# Shaping a nanobody against the carrier domain of malformin synthetase mlfA

The target, the carrier domain of malformin synthetase mlfA from Aspergillus vadensis: SRLEQEIQLAWAEALGLSAAEVGLQQPFVALGGDSIKALDAVARCRACQIKISMVHILSCEGVREAASLAEVQE

The starting nanobody: EVQLVESGGRLVRTGGSLRLSCAASGLTFSNYVSSWFRQAPGKEREVVADIASSGDLTWHADFVKGRFTISRDNAKNTVYLQMNSLKPEDTAVYYCARLEITGGVLDEHWGQGTQVTVSS

Structure prediction before any mutation:
Amino acid sequence: SRLEQEIQLAWAEALGLSAAEVGLQQPFVALGGDSIKALDAVARCRACQIKISMVHILSCEGVREAASLAEVQE
Amino acid sequence: EVQLVESGGRLVRTGGSLRLSCAASGLTFSNYVSSWFRQAPGKEREVVADIASSGDLTWHADFVKGRFTISRDNAKNTVYLQMNSLKPEDTAVYYCARLEITGGVLDEHWGQGTQVTVSS
Repeated sequence: SRLEQEIQLAWAEALGLSAAEVGLQQPFVALGGDSIKALDAVARCRACQIKISMVHILSCEGVREAASLAEVQE
Repeated sequence: EVQLVESGGRLVRTGGSLRLSCAASGLTFSNYVSSWFRQAPGKEREVVADIASSGDLTWHADFVKGRFTISRDNAKNTVYLQMNSLKPEDTAVYYCARLEITGGVLDEHWGQGTQVTVSS
């Protein structure tokens, strides 16, 4: 989905990967994420009006689950 | 093993303030995220606020915006939740959680919870 694609890009940029390297069902920490990169991912999502907590980013099973936990703001 | 102990939950009146503490003990890593969750009777547990181990960035849920503030004191290995302008709907058991990352592996640690009750 568009929401999944936007989160995928935010994760990729925070992790220093291409979007193609971020599978929709790969956990953030399995891709090399940590608390600092999770904060960067939160900031990048917020720039696209997507609110998601650091706990959810670090604990979810991938971008697809993250999209289900995120809040979209106008 | 990290052990988390919450304290500070009590009965307060609407409009009141309360500070919760989450003291951590045991072996810890420098790279972690601390969180407060809450669970009201019959409802799902929900995240209230997060803070990174660096203390530089925080996140707060929209339903507590401007009223609750997460903070930490590294010397005491303690995370706090300052709760202002409390409402009856804030009544819940509040849990602290700590997510530690080692070599790409996530370890979750949870406290036992502290009851906050806000009367009208």

The site on the target is largely helical. It offers hydrophobic side chains (Val29, Ile36, Leu39, Met54, Val55 and Leu58) alongside polar ones (Ser35, His56 and Ser59), while loops contribute Asp34, the stretch from Lys51 to Ser53, Glu71 and Gln73.

Every effect described here comes from a computed assessment of a predicted structure, so neither structures nor outcomes are measured. Residues are numbered sequentially along each chain, not by an antibody scheme. All edits are to the binder, whose binding loops are CDR1, CDR2 and CDR3. Each variant is compared with its parent, the best design up to that point.

## CDR2 and its neighbour CDR1

What happens on changing serine 54 to asparagine in CDR2?

Result: Predicted binding is essentially unchanged, and the starting design remains the parent. Neither version has a reliable placement on the target, so there are no contacts to interpret.

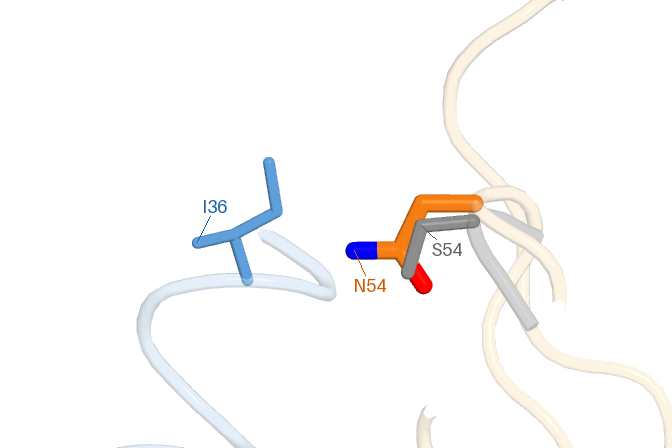
Serine 54 to asparagine, with the old side chain in gray, the new one in orange and target Ile36 in blue. In every panel, a dashed line is a polar contact in that particular model; only those that persist from model to model count as bonds in the text.

What if serine 54 to asparagine is combined with alanine 52 to leucine in CDR2 and asparagine 31 to aspartate in CDR1?

Result: Computed binding goes up, and this variant becomes the parent. The nanobody now takes a defined position. Its Leu52 lies against target Ser35, Ile36, Leu39 and Met54, a mostly hydrophobic patch that alanine may be too short to fill. Binder Asp31 hydrogen-bonds to the backbone and side chain of target Ser35, despite the nearby negative charge of target Asp34.

Binder Asn54 only grazes target Ile36 and makes no clear difference alone. The other two edits are therefore likelier sources of the gain, though their shares cannot be separated.

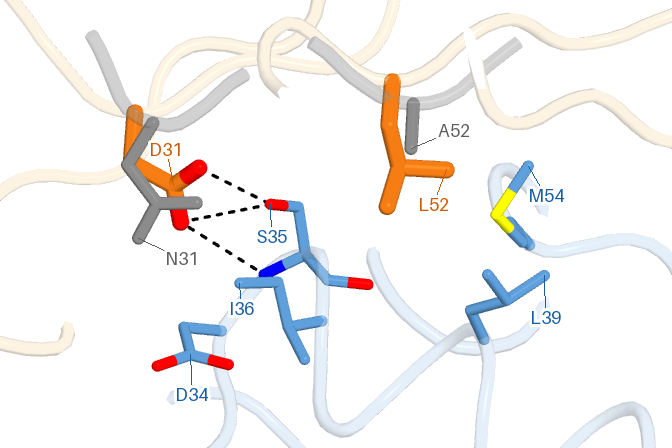
Alanine 52 to leucine and asparagine 31 to aspartate, with target Asp34, Ser35, Ile36, Leu39 and Met54.

How does the design respond to serine 35 to tryptophan in CDR1, with leucine 52 to serine and leucine 57 to phenylalanine in CDR2?

Result: Predicted binding is greatly reduced, and the parent stays. In the parent, binder Ser35 meets target Val55, binder Leu57 rests on target Leu39, and binder Leu52 covers the patch around target Met54. The variant has no dependable placement. Serine may leave that patch bare, while the aromatic rings may crowd their surroundings.

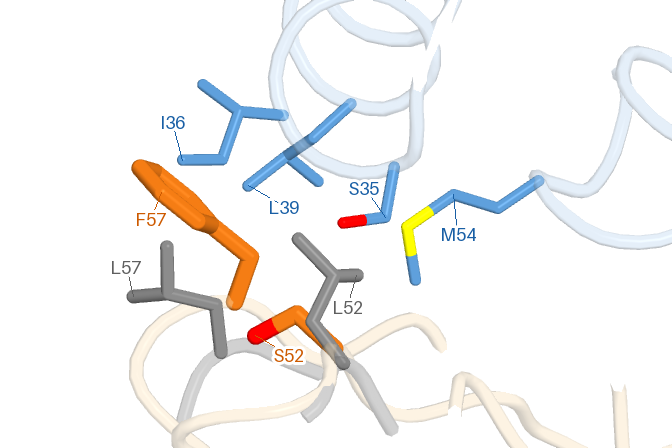
Leucine 52 to serine and leucine 57 to phenylalanine, overlaid on the parent's pose, with target Ser35, Ile36, Leu39 and Met54.

## Around the rim of the interface

What comes of threonine 58 to alanine in CDR2 with glutamate 108 to lysine in CDR3?

Result: The pair is expected to hurt and is not kept. Binder Thr58 and Glu108 only brush target Met54 and Ser59, respectively, yet the variant's position becomes uncertain. Such light contacts do not explain the loss.

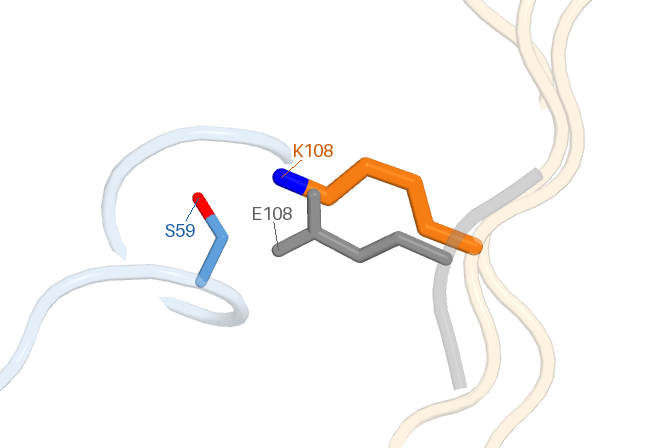
Glutamate 108 to lysine, with target Ser59.

What about isoleucine 51 to leucine in CDR2 with glycine 104 to proline in CDR3?

Result: Computed binding goes down, so the parent stands. Binder Ile51 has no consistent target contact, and Gly104 skims target Val29 and Ala30. The variant lacks a settled pose, perhaps because proline restricts a backbone that glycine leaves free to turn, although the leucine may also contribute.

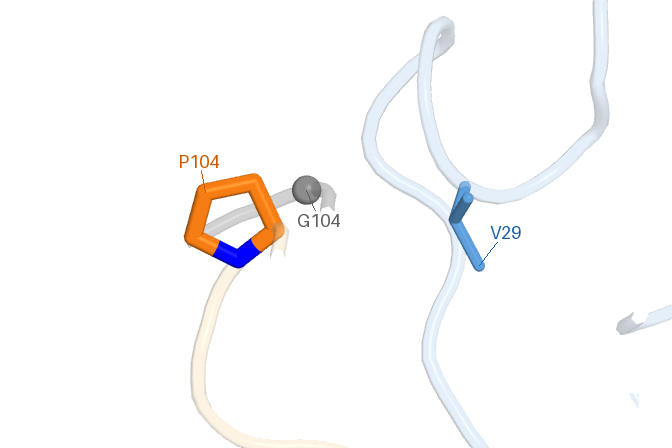
Glycine 104 to proline, with target Val29.

## Across the three binding loops

What is the effect of aspartate 31 to lysine in CDR1 with leucine 57 to serine in CDR2?

Result: Computed binding falls sharply, and both edits are dropped. The parent's hydrogen bonds from Asp31 to target Ser35 and its Leu57 contact with target Leu39 give way to an unresolved arrangement. Lysine might seem a good partner for target Asp34, but its side chain cannot accept hydrogen bonds as aspartate's does. Serine may also be too short to reach target Leu39.

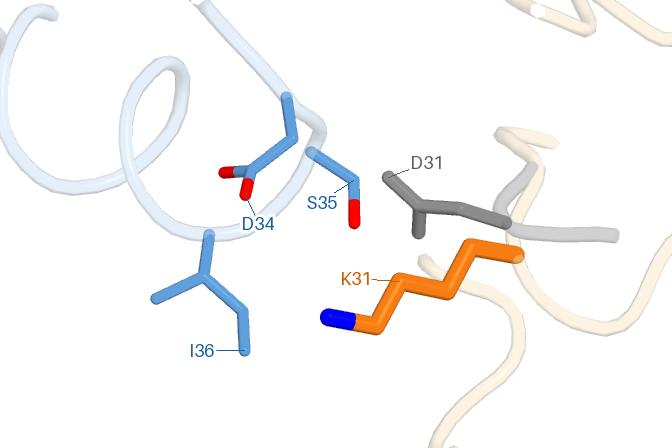
Aspartate 31 to lysine, overlaid on the parent's pose, with target Asp34, Ser35 and Ile36.

How does CDR3 take leucine 99 to phenylalanine, isoleucine 101 to threonine and valine 105 to isoleucine?

Result: Predicted binding is reduced, and the parent is retained. There, binder Leu99 sits against target Val55, binder Ile101 meets target Val29, Asp34, Ser35 and Leu58, and binder Val105 makes no regular contact. The variant cannot be placed with confidence. A bulkier ring at 99 or a smaller, more polar side chain at 101 could spoil this largely hydrophobic fit.

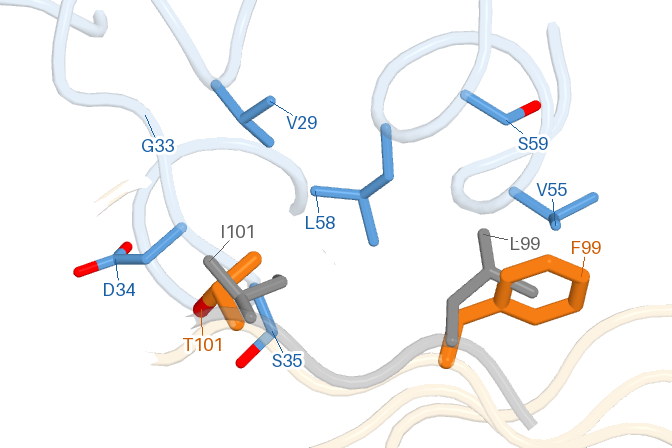
Isoleucine 101 to threonine and leucine 99 to phenylalanine, with target residues including Val29, Ser35, Val55 and Leu58.

What does leucine 57 to glutamine in CDR2 do alone?

Result: Predicted binding is improved, and the edit is carried forward. Binder Gln57 leans on target Leu39 just as leucine does, so the contacts do not show why. Possibly its methylene groups preserve the packing while its amide is more comfortable in water.

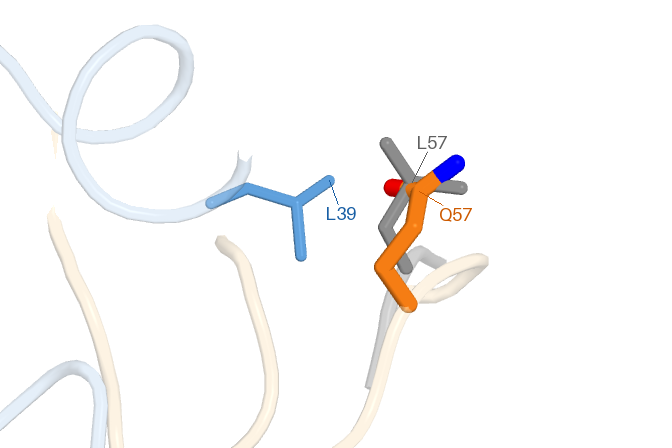
Leucine 57 to glutamine, with target Leu39.

What does leucine 106 to serine in CDR3 do alone?

Result: This edit is expected to hurt badly and is discarded. Binder Leu106 nestles against target Leu58 and Ser59, whereas the serine variant finds no clear position. Since nothing else changes, the loss belongs to this edit, probably because serine offers too little nonpolar surface to cover target Leu58.

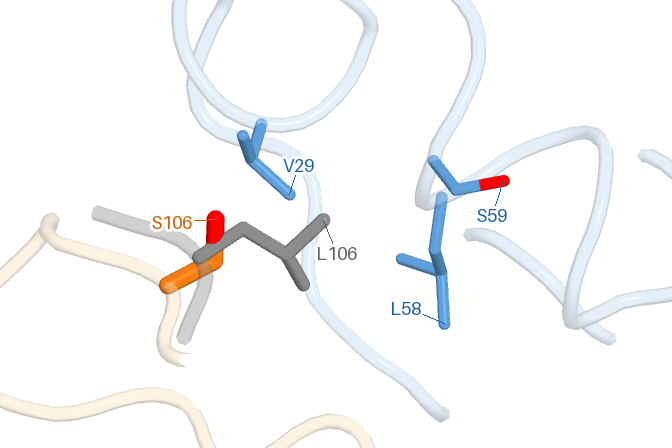
Leucine 106 to serine, overlaid on the parent's pose, with target Val29, Leu58 and Ser59.

## CDR1 and the surface around target Ser35

What follows from aspartate 31 to asparagine in CDR1 with glutamate 108 to proline in CDR3?

Result: Computed binding drops steeply, leaving the parent in place. Binder Asp31 hydrogen-bonds to target Ser35, and binder Glu108 just reaches target Ser59, but the variant's pose is unreliable. Target Ser35 lies at the start of a helix, where exposed backbone NH groups often favor a negative carboxylate over a neutral amide. That could explain the loss, as could a proline distorting CDR3.

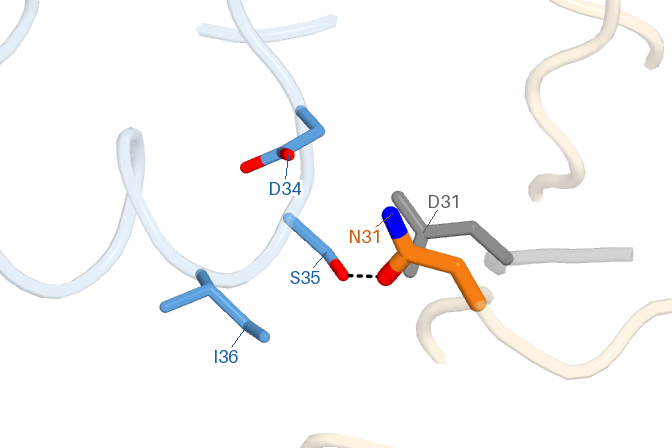
Aspartate 31 to asparagine, with target Asp34, Ser35 and Ile36.

How do aspartate 31 to threonine in CDR1 and isoleucine 101 to arginine in CDR3 fare together?

Result: Predicted binding is much reduced, and neither edit is kept. No convincing placement remains. Threonine may fail to reproduce aspartate's hydrogen bonds to target Ser35, and arginine brings a long, charged side chain to where isoleucine fits against hydrophobic target Val29 and Leu58.

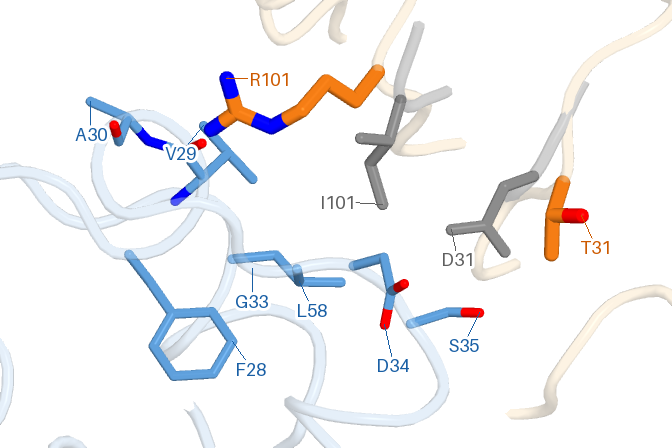
Isoleucine 101 to arginine and aspartate 31 to threonine, overlaid on the parent's pose, with target residues including Val29, Asp34, Ser35 and Leu58.

What if tyrosine 32 to phenylalanine in CDR1 joins glycine 104 to alanine and leucine 106 to tyrosine in CDR3?

Result: Computed binding goes down a long way, and the parent stays. Binder Tyr32 lightly touches target Ser35, as binder Gly104 does target Val29 and Ala30, while binder Leu106 presses against target Leu58 and Ser59. The variant's position is uncertain. A poor fit of the broad ring at 106 is plausible, given that position's sensitivity to serine, but the other edits may share the blame.

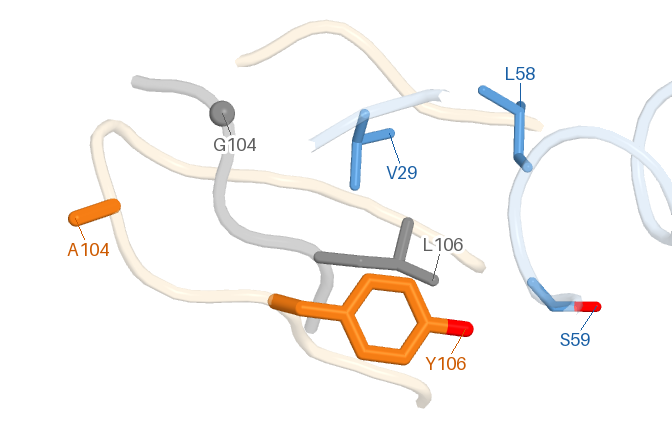
Leucine 106 to tyrosine and glycine 104 to alanine, overlaid on the parent's pose, with target Val29, Leu58 and Ser59.

What happens when aspartate 31 to lysine is the only edit?

Result: A large loss of binding is predicted, so aspartate remains. The parent hydrogen-bonds to target Ser35 through this residue, and with lysine there is no trustworthy pose. Those bonds appear to be worth more than any attraction lysine could gain from target Asp34. A like-charge neighbour is thus not enough reason to reverse a charge.

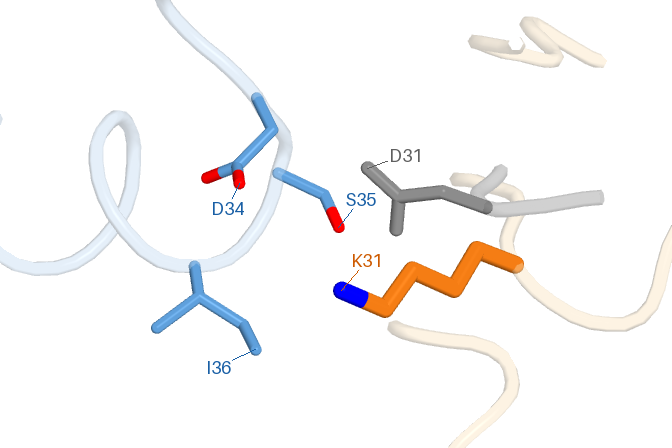
Aspartate 31 to lysine, with target Asp34, Ser35 and Ile36.

What about aspartate 31 to tyrosine in CDR1 with tryptophan 59 to leucine in CDR2?

Result: The combination is expected to hurt severely and is set aside. Binder Trp59 lies along target Lys51, Ile52 and Ser53 and hydrogen-bonds to the backbone of that isoleucine. Leucine has neither the wide ring nor its NH, and tyrosine removes the carboxylate facing target Ser35. Either change could account for the variant's ill-defined placement.

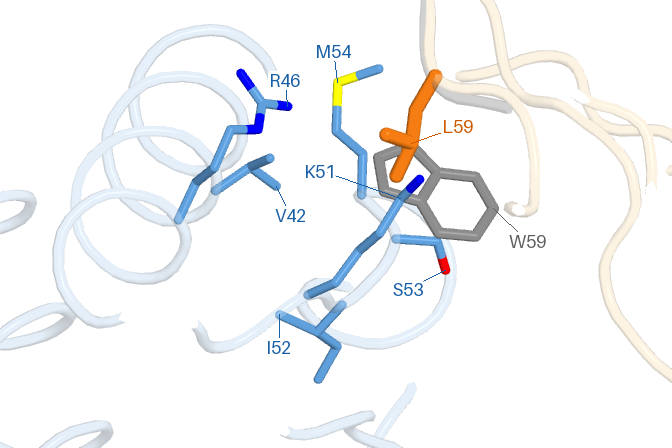
Tryptophan 59 to leucine, overlaid on the parent's pose, with target residues including Lys51, Ile52 and Ser53.

How does the design respond to valine 33 to threonine in CDR1 with isoleucine 101 to methionine in CDR3?

Result: Predicted binding is strongly reduced, and the parent is kept. Binder Val33 contacts target Ser35 and Leu58, and binder Ile101 contacts target Val29 and Leu58, but the variant does not dock reliably. Threonine swaps a methyl for a hydroxyl, and methionine trades branching for flexibility. The area around target Leu58 may demand both nonpolar character and a close match in shape.

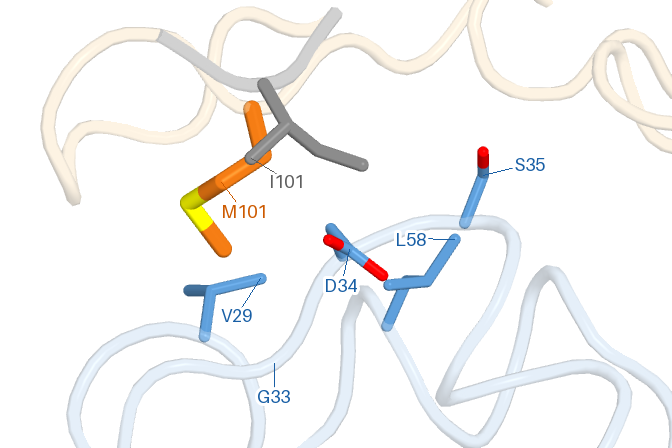
Isoleucine 101 to methionine, overlaid on the parent's pose, with target residues including Val29, Ser35 and Leu58.

## Along CDR2 and the middle of CDR3

What comes of serine 53 to glycine in CDR2 with valine 105 to arginine in CDR3?

Result: Computed binding goes up greatly, and this variant becomes the parent. Binder position 53 has no persistent target contact before or after. Binder Arg105 grazes target Val29, where valine makes no steady contact, and the neighbouring binder Leu106 now also settles against that residue.

These modest changes do not fully explain so large a gain. Glycine may ease a turn in CDR2, or arginine may suit an exposed position and shift CDR3, but neither edit is tested alone.

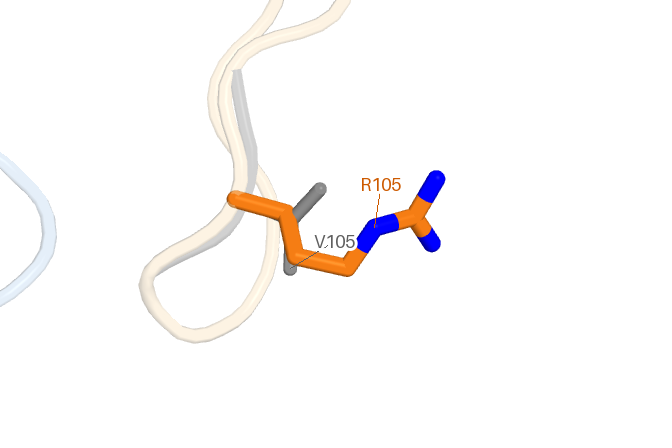
Valine 105 to arginine, with no target residue close enough to be drawn.

What is the effect of aspartate 50 to tryptophan and isoleucine 51 to lysine in CDR2, with glycine 104 to isoleucine in CDR3?

Result: Computed binding falls far below that of the parent, which stays. Binder Asp50 fits against target Met54 and Val55 and hydrogen-bonds to their backbone. Binder Ile51 brushes target Met54, and binder Gly104 skims target Val29 and Ala30. The variant has no secure placement. Tryptophan probably forfeits the hydrogen bonds and crowds the site, while the other edits may disturb their loops.

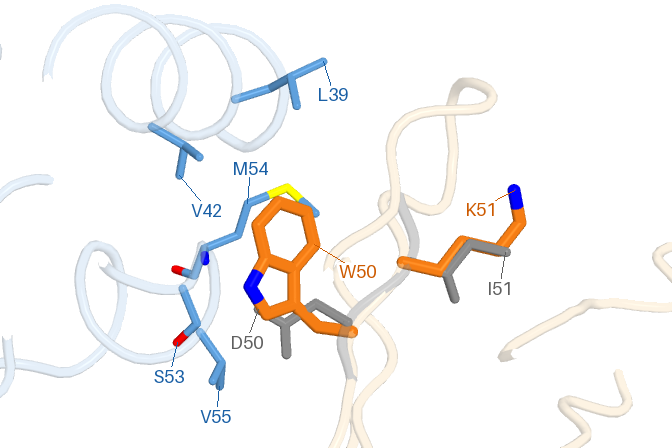
Aspartate 50 to tryptophan and isoleucine 51 to lysine, overlaid on the parent's pose, with target residues including Ser53, Met54 and Val55.

## The whole interface

The best design overall: EVQLVESGGRLVRTGGSLRLSCAASGLTFSDYVSSWFRQAPGKEREVVADILGNGDQTWHADFVKGRFTISRDNAKNTVYLQMNSLKPEDTAVYYCARLEITGGRLDEHWGQGTQVTVSS

It carries asparagine 31 to aspartate, alanine 52 to leucine, serine 53 to glycine, serine 54 to asparagine, leucine 57 to glutamine and valine 105 to arginine. Its predicted binding is far better than that of the starting design, and its interface is modelled with moderate confidence.

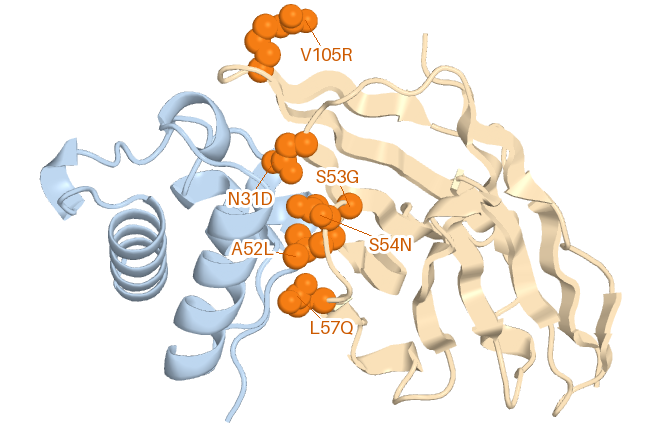
The whole final complex, with the target in pale blue, the binder in pale orange and side chains that differ from the start as orange spheres.

The predictions favor branched, nonpolar side chains over the target's hydrophobic surface. Binder Val33, Ile101 and Leu106 gather around target Leu58, with the latter two also reaching target Val29. Binder Leu52 meets target Met54, and binder Leu99 joins framework Phe37 and Val47 on target Val55.

The favored design also pairs polar groups with the target's backbone: binder Asp31 with target Ser35, binder Asp50 with target Met54 and Val55, and binder Trp59 with target Ile52. Target Lys51 takes a backbone hydrogen bond from binder His60 and a salt bridge from binder Asp62, framework contacts that no variant tests. At the binder's margins, the predictions prefer glutamine at 57, and glycine at 53 together with arginine at 105.

Single edits argue most clearly against lysine at binder position 31 and serine at 106. Combined edits suggest, less firmly, avoiding other replacements for Asp31, polar residues in the hydrophobic patch, aromatic bulk at 35, 50, 99 or 106, and the loss of Trp59, Ile101 or Gly104.